# Substitutions in a minibinder against the pilus assembly protein PilM

The target was the pilus assembly protein PilM from Eubacteriales, and the sequence used may represent a single domain.

Target sequence: MFRRDIIKKLLNIEINEDYINITTLKKLKNKVFICESIHKDLDFKLERRDEVSINDYSNKIAQYIKYELGKLKKSYKNVNFNIQNEDIITRNIDILNIKKKKDIIKLIEFEIAQHIPIDINKYLIKYKIIDSNKETIKVQVILFPIYFIKILKNVSKILNLKPKEININFDILQKFISLNLIDNFQTYGTFIECKQRKFIVNIVKDNQIYESHILSRTVQSYESIYSSIKKHTNVYYYGYKDPFIYEFLKEDFNLQCLELKNSIKIIKDKNEIKEDSIKYINSIGMII

The site was a largely helical surface with aromatic side chains at its centre and charged ones around them. The design facing it was a 64-residue minibinder.

Starting design: LDENDPRVKADRVKAELRRRYPERLARLTGKERFILRLSVGFRFLREGRDLDDAIDEVAREKGF

Predicted starting complex, target first:
């Protein structure tokens, strides 16, 4: 025996605008175990606020988490976070193809300012070049609010936990695509993540997320989802099952639950799960 | 599956619309049919209204 198999353990906390999910996982080889899964609604909405509100939010969130952590069978020293909030902005933009790459961020800031009335200094800007020609480059931009970082640092300090990784649901999905872990997926498709009060629609071309839309649960948003689906493409559904989206879209589209390839086995309550793994996709992505 | 399962309720919406208005549904676009199902579904699944009443109201609003 050349090497002992290492058990990786994870406490993962998903923080959304109006709820938290706490998931504990283990990974051994190609098996991911869903150990504990806790959902807790917040009695407030997490929004961009002044510094006083940030400290208040941090204290409230930490109390919700502390109470729920007391229910876990084990204590943890480390934590990962995944976040999805409507204040996280994703855009694909076209900018001039310039020779000086350090000036790309300035062009992004200028282009963003033309279309979005935000204070750009309150965001971390990440970008990826996803297409180029002689004249222009297409850039995938993520604007991450700095106030979220402050909240996560505060929450971690209050709970005496060491934050190891922070991710957004957009990048988690991209990770599964890039690692070729999604069953019955080739290079293109539409991914619908159903959350408690919103949907995230990601359109994938050439193994890259090309469009991302965050939509609230309204009739207009459901109409927008239908319009966003490219004809004759596969649709992959994950998160919570919403009968309006899941059952009604099946009439017109090749809709399927997001399932992982057999190279990863998901185990809950001593049973391998396939379709039922759809509500754990983000937390699974935090341990793979 | 029991009758309160959202999948069963969604199937009843689809089946009843197909039964009552087959020719109207055939003339609608896929998008229009989806919105029709949603309008009934909000009343039936979210508001807890009677399925026949939900369909009658939506049909009246849509000019069926």
């Amino acid at each position: 025996m050349f090497r002992r198999d290492i058990i990786k353990k994870l406490l993962n906390i998903e923080i959304n605008e109006d709820y938290i999910n706490i998931t504990t996982l283990k990974k051994l080889k190609n098996k991911v175990f869903i150990c504990e899964s806790i959902h807790k609604d917040l009695d407030f909405k997490l929004e961009r606020r002044d510094e006083v509100s940030i400290n208040d939010y941090s204290n409230k969130i930490a109390q919700y988490i502390k109470y729920e952590l007391g229910k876990l069978k084990k204590s943890y020293k480390n934590v990962n976070f995944n976040i999805q909030n409507e204040d996280i902005i994703t855009r694909n933009i076209d900018i001039l193809n310039i020779k000086k790459k350090k000036d790309i961020i300035k062009l992004i800031e200028f282009e963003i300012a033309q279309h979005i009335p935000i204070d750009i200094n309150k965001y971390l800007i990440k970008y990826k070049i996803i297409d180029s020609n002689k004249e222009t480059i297409k850039v995938q931009v993520i604007l991450f609010p700095i106030y979220f970082i402050k909240i996560l640092k505060n929450v971690s300090k209050i709970l005496n936990l060491k934050p190891k990784e922070i991710n957004i649901n957009f990048d988690i999905l991209q990770k599964f695509i890039s690692l070729n872990l999604i069953d019955n997926f080739q290079t293109y498709g539409t991914f619908i993540e159903c959350k408690q009060r919103k949907f995230i629609v990601n359109i994938v071309k050439d193994n890259q997320i090309y469009e991302s839309h965050i939509l609230s649960r309204t009739v207009q948003s459901y109409e927008s989802i239908y319009s966003s689906i490219k004809k004759h493409t596969n649709v992959y559904y994950y998160g919570y099952k919403d009968p309006f989206i899941y059952e009604f879209l099946k009439e017109d589209f090749n809709l399927q639950c997001l399932e992982l390839k057999n190279s990863i086995k998901i185990i809950k309550d001593k049973n391998e799960i396939k379709e039922d793994s759809i509500k754990y996709i983000n937390s699974i992505g935090m341990i793979i | 599956l029991d009758e309160n399962d959202p999948r069963v309720k969604a199937d009843r919406v689809k089946a009843e619309l197909r039964r009552r208005y087959p020719e109207r549904l055939a003339r609608l676009t896929g998008k229009e049919r989806f919105i029709l199902r949603l309008s009934v579904g909000f009343r039936f699944l979210r508001e807890g209204r009677d399925l026949d009443d939900a369909i009658d109201e939506v049909a009246r609003e849509k000019g069926f």

Binder helices 1 and 3 lay against target Tyr222, Tyr226, Phe244 and Phe248 and reached the acidic residues Glu223, Glu247, Glu251 and Asp252. Throughout, residues numbered up to 64 belong to the binder and those above 200 to the target. All structures and binding effects were predicted rather than measured, and may be mistaken. Each candidate was compared with the baseline, meaning the best design so far, initially the starting design.

## 1. Valine in place of Phe34

Binder Phe34, in helix 3, rested against target Tyr222, Tyr226, Phe248 and Leu249. With valine in its place, the predicted effect was negative, and the substitution was dropped. The candidate could not be placed on the target with confidence. A short, branched side chain probably could not span the surface that the ring had covered.

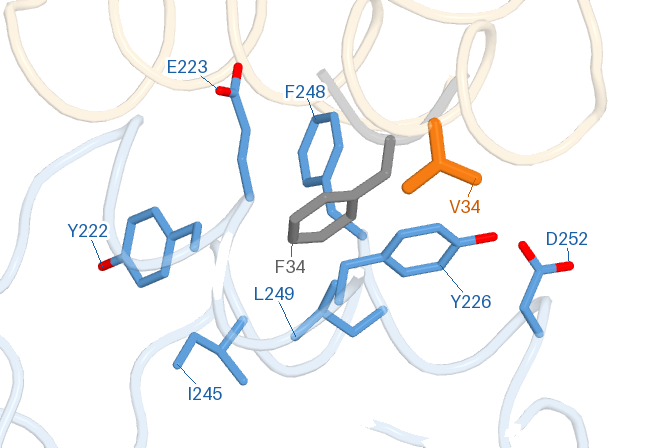
Valine (orange) in place of binder Phe34 (gray), with target residues including Tyr222, Tyr226, Phe248 and Leu249 in blue. Dashes in these pictures mark polar contacts in a single prediction; the text follows the consensus of the predictions, so the two can differ.

## 2. Tryptophan in place of Gly41

This candidate carried tryptophan in place of Gly41, a helix 3 residue that only grazed target Phe244 and Phe248. The predicted effect was negative, so glycine stayed. No reliable model of the complex emerged. Although tryptophan generally suits aromatic neighbours, there may have been too little room here for its double ring.

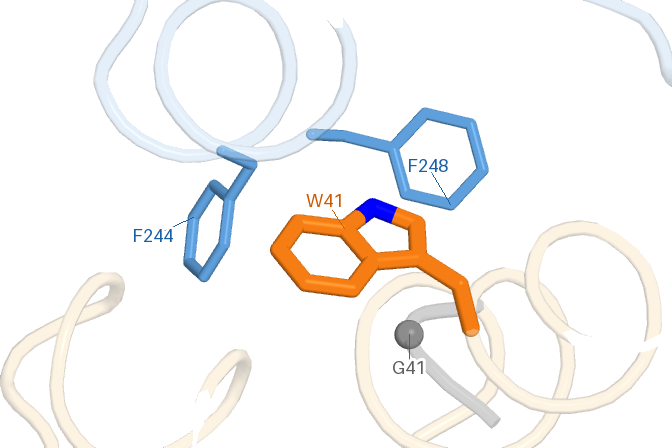
Tryptophan in place of binder Gly41, with target Phe244 and Phe248.

## 3. Lysine in place of Gly30

In helix 3, the backbone of Gly30 formed a hydrogen bond with target Tyr226. Lysine in its place had a negative predicted effect and was not kept. The binding geometry was uncertain, leaving no evidence that the new charge paired with nearby target Asp252. The added side chain may have crowded Tyr226.

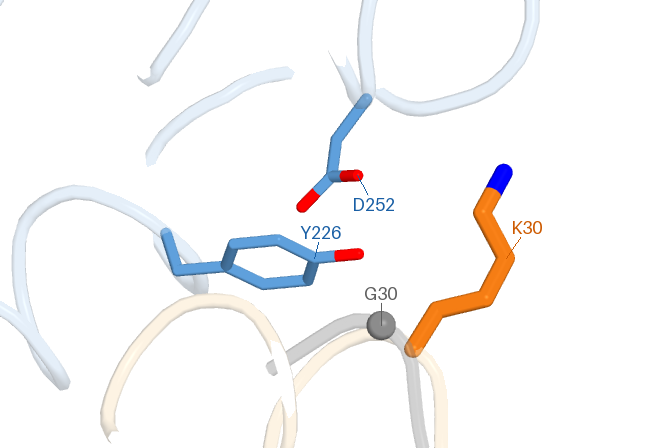
Lysine in place of binder Gly30, with target Tyr226 and Asp252.

## 4. Methionine in place of Phe34

Methionine was tested in place of Phe34, whose ring touched target Tyr222, Tyr226, Phe248 and Leu249. The predicted effect was negative, and the baseline stood. New contacts could not be assigned reliably. Methionine is hydrophobic and fairly large, so the result suggested that the flat, rigid shape of phenylalanine also mattered.

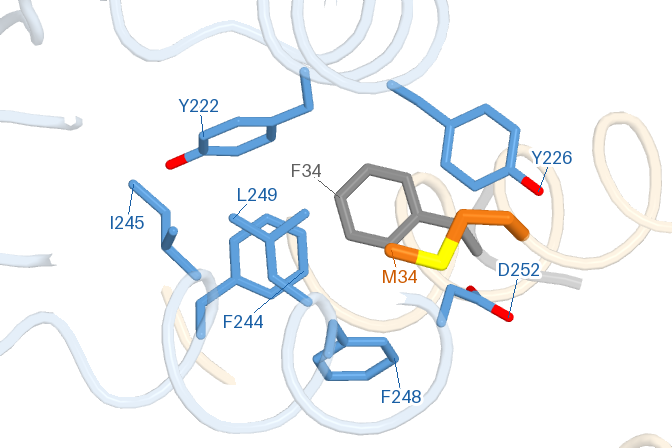
Methionine in place of binder Phe34, with target residues including Tyr222, Tyr226, Phe248 and Leu249.

## 5. Arginine in place of Lys31

Lys31, in helix 3, lay against target Glu223 and Tyr226. It formed a salt bridge with Glu223, a backbone hydrogen bond with Tyr226 and a hydrogen bond with Ser227. With arginine in its place, the predicted effect was about neutral, and lysine was retained. Arginine reproduced all of these contacts, suggesting that either long, positively charged side chain could serve.

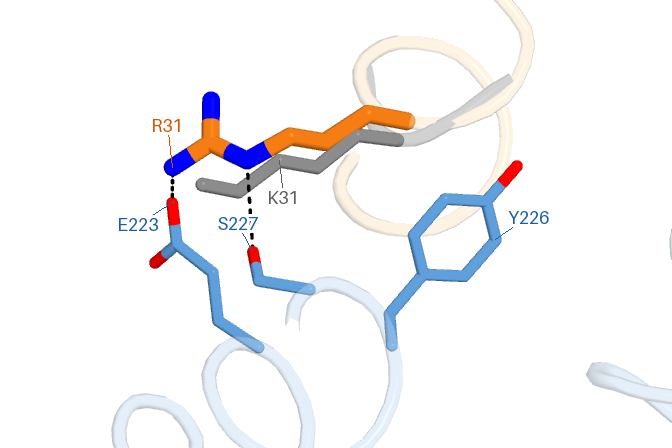
Arginine in place of binder Lys31, with target Glu223, Tyr226 and Ser227.

## 6. Tyrosine in place of Gly30

Tyrosine in place of Gly30 added an aromatic ring where the binder backbone had hydrogen-bonded to target Tyr226. The baseline was unchanged, as the predicted effect was negative. The modelled complex was too uncertain to show whether the two tyrosines stacked. The ring may have needed more space than the position offered.

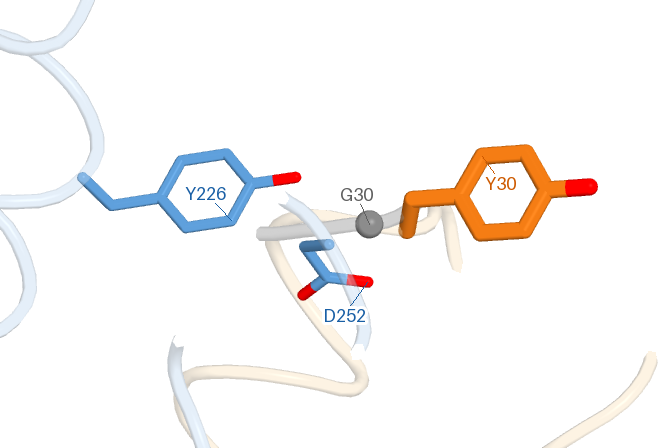
Tyrosine in place of binder Gly30, with target Tyr226 and Asp252.

## 7. Valine in place of Gly30

Valine in place of Gly30 put a compact hydrophobic group beside the backbone contact with target Tyr226. Its predicted effect was negative, and it was set aside. No dependable binding arrangement was found. Even this side chain may have been too large, or its branching may have disfavoured the local backbone shape.

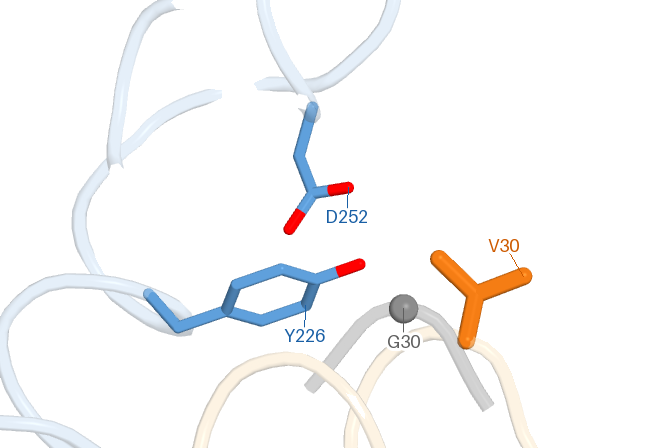
Valine in place of binder Gly30, with target Tyr226 and Asp252.

## 8. Tryptophan in place of Phe34

Tryptophan in place of Phe34 enlarged the ring that sat among target Tyr222, Tyr226, Phe248 and Leu249. This gave a negative predicted effect, and phenylalanine remained. The binder's position on the target was unresolved. Aromatic character alone was apparently insufficient, and the results with valine and methionine also pointed to a space fitted to a phenyl ring.

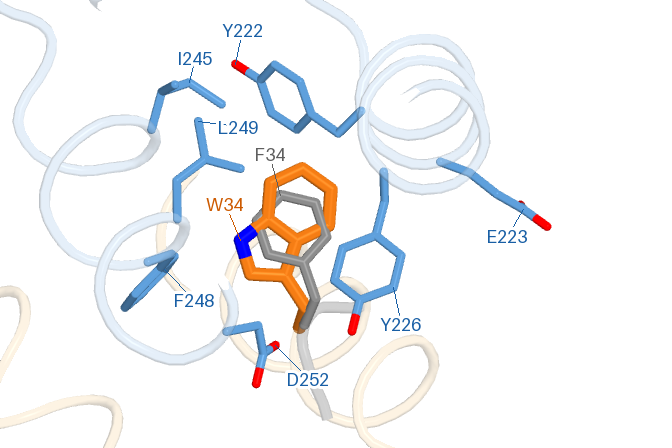
Tryptophan in place of binder Phe34, with target residues including Tyr222, Tyr226, Phe248 and Leu249.

## 9. Leucine in place of Gly30

This candidate had leucine in place of Gly30, the backbone partner of target Tyr226. The predicted effect was negative, so glycine was kept. The model gave no trustworthy contacts. Leucine favours helices, so valine's poor helix preference was unlikely to be the whole explanation at this position. Lysine, tyrosine, valine and leucine all add bulk and restrict the backbone, either of which could have been the shared cause.

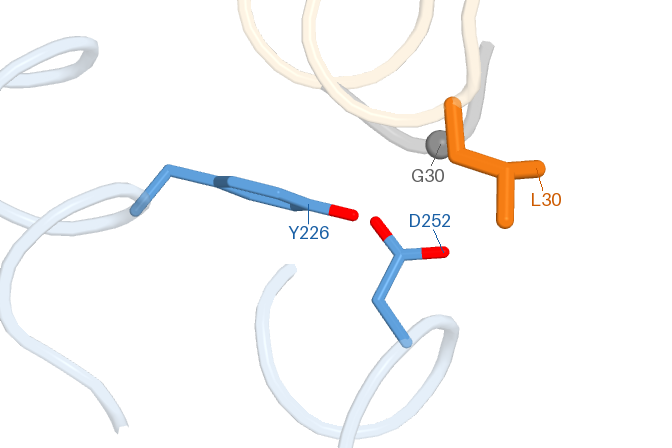
Leucine in place of binder Gly30, with target Tyr226 and Asp252.

## 10. Tyrosine in place of Val13

Val13, in helix 1, made a hydrophobic contact with target Phe248. For tyrosine in its place, the predicted effect was negative, and the baseline held. The complex could not be modelled confidently. The long phenolic side chain may have overfilled the space beside Phe248 or buried its hydroxyl without a partner.

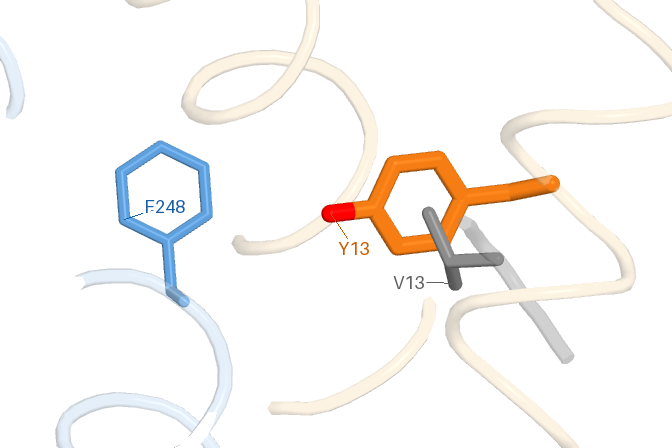
Tyrosine in place of binder Val13, with target Phe248.

## 11. Phenylalanine in place of Val13

Phenylalanine in place of Val13 brought a ring without a hydroxyl to the contact with target Phe248. The substitution had a negative predicted effect and was discarded. Its contacts were uncertain, but the similar outcomes of the two aromatic residues made bulk a likelier cause than the hydroxyl.

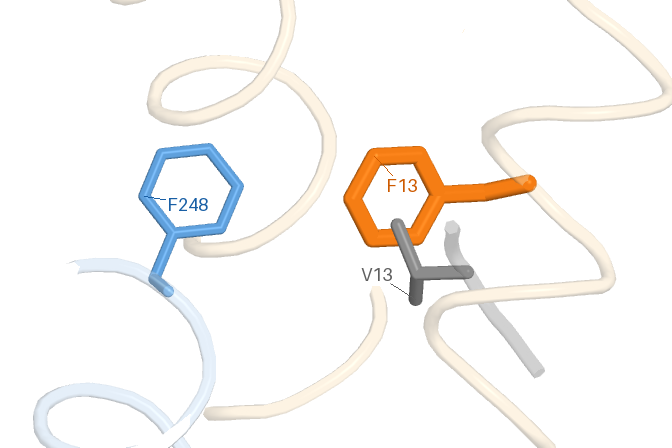
Phenylalanine in place of binder Val13, with target Phe248.

## 12. Aspartate in place of Arg46

Arg46, in helix 3, hydrogen-bonded to target Tyr222 and leaned on Phe244. Aspartate in its place shortened the side chain and reversed its charge. The predicted effect was strongly positive, and this candidate became the baseline.

Asp46 still touched Phe244 but did not bond to Tyr222. Elsewhere, binder Arg7 gained contact with target Tyr246, binder Lys14 came near the like-charged target Lys250, and the hydrogen bond from Gly30 to Tyr226 disappeared. These contacts did not readily explain so large a gain. One possibility was that nearby target Arg217 had repelled the arginine and favoured an acidic residue.

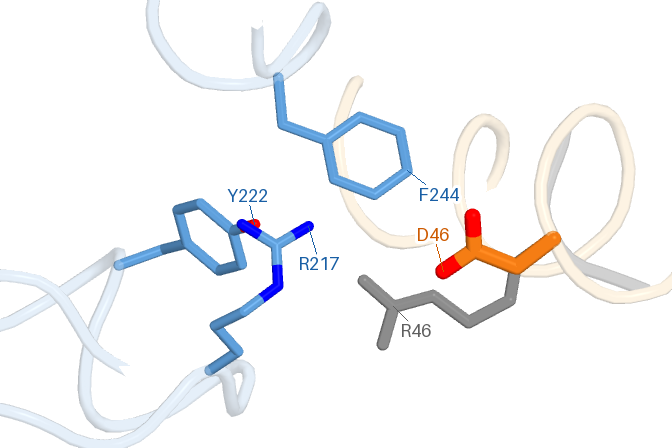
Aspartate in place of binder Arg46, with target Arg217, Tyr222 and Phe244.

## 13. Arginine in place of Asp11

Asp11, in helix 1, sat close to target Glu247, which carried the same negative charge. Arginine in its place produced a large positive predicted effect and was carried forward alongside Asp46.

Arg11 lay against Glu247 and formed a salt bridge with it, so the gain probably came from turning repulsion into attraction. Binder Ala10 also gained contact with target Pro243, and binder Lys14 settled against Glu247. In helix 3, Asp46 left Phe244 and formed a salt bridge with target Arg217, consistent with the proposed role of charge at that position.

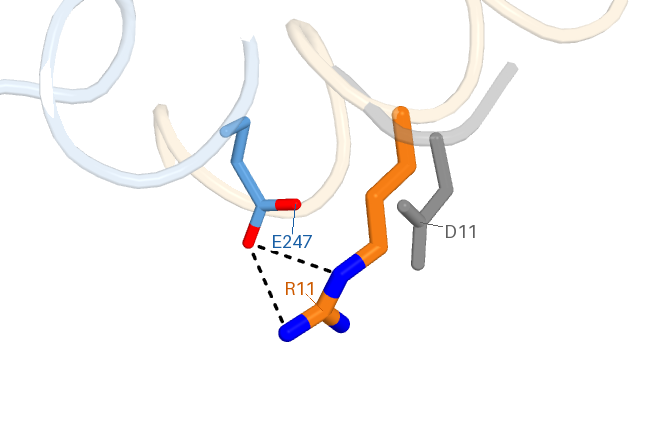
Arginine in place of binder Asp11, with target Glu247.

## 14. Aspartate in place of Phe34

Aspartate in place of Phe34 introduced a charge where the ring had met target Tyr222, Tyr226, Phe248 and Leu249. The predicted effect was strongly negative, and the baseline with Arg11 and Asp46 was retained. No credible bound arrangement was obtained. Aspartate probably both removed the ring's packing and placed a carboxylate in hydrophobic surroundings, where shedding water is costly.

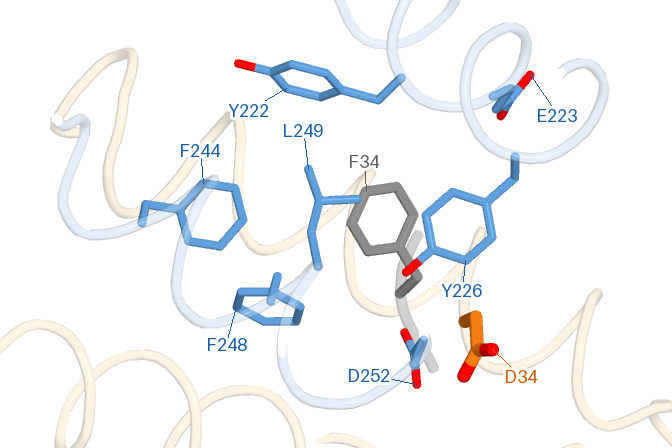
Aspartate in place of binder Phe34, with target residues including Tyr222, Tyr226, Phe248, Leu249 and Asp252.

## 15. Valine in place of Leu38

Leu38, in helix 3, was in contact with target Tyr222 and Phe244. With valine in its place, the predicted effect was positive, and the substitution joined the baseline.

Val38 kept both contacts and added target Val219. Binder Phe42 now reached target Arg217, while binder Lys31 no longer rested on target Glu223. The shorter hydrophobic side chain may have let this part of helix 3 sit closer to the target.

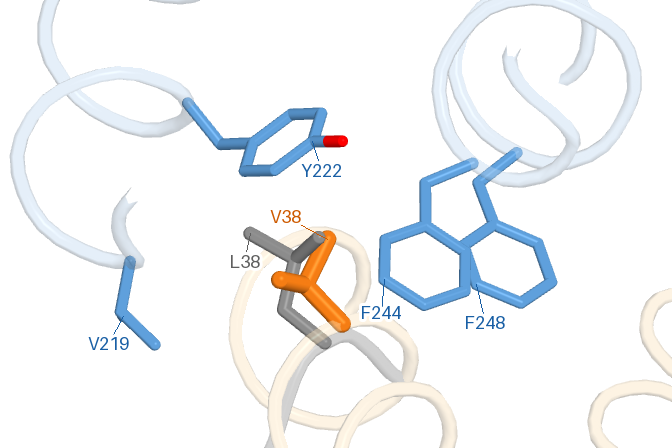
Valine in place of binder Leu38, with target Val219, Tyr222, Phe244 and Phe248.

## The best design and what the predictions favoured

The best design was candidate 15, which combined arginine in place of Asp11, valine in place of Leu38 and aspartate in place of Arg46. Relative to the starting design, the predicted effect was strongly positive, and the interface was modelled with confidence.

Final design: LDENDPRVKARRVKAELRRRYPERLARLTGKERFILRVSVGFRFLDEGRDLDDAIDEVAREKGF

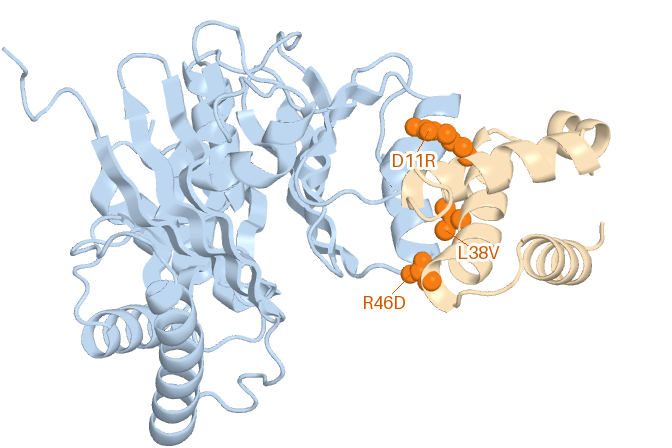
The final complex, with the target in pale blue, the binder in pale orange and the substituted binder side chains Arg11, Val38 and Asp46 as orange spheres.

The predictions favoured a closely fitted hydrophobic centre. In helix 3, this meant phenylalanine at position 34, against target Tyr222, Tyr226, Phe248 and Leu249, and valine rather than leucine at position 38, against Val219, Tyr222 and Phe244. In helix 1, the compact Val13 suited target Phe248. Binder Pro6, Ala10, Ile35, Phe42 and Leu45 extended the modelled packing, although they were not varied.

Around that centre, the predictions favoured charges complementary to the target's: arginine at position 11 facing Glu247 and aspartate at position 46 facing Arg217. Binder Lys14, also not varied, formed salt bridges with target Glu247 and Glu251. Lysine and arginine served about equally at position 31.

The predictions disfavoured like charges facing target Glu247 or Arg217, aromatic rings at binder position 13, tryptophan at position 41 and every side chain tested in place of Gly30. They also disfavoured each alternative tried for Phe34, with a large predicted penalty for aspartate.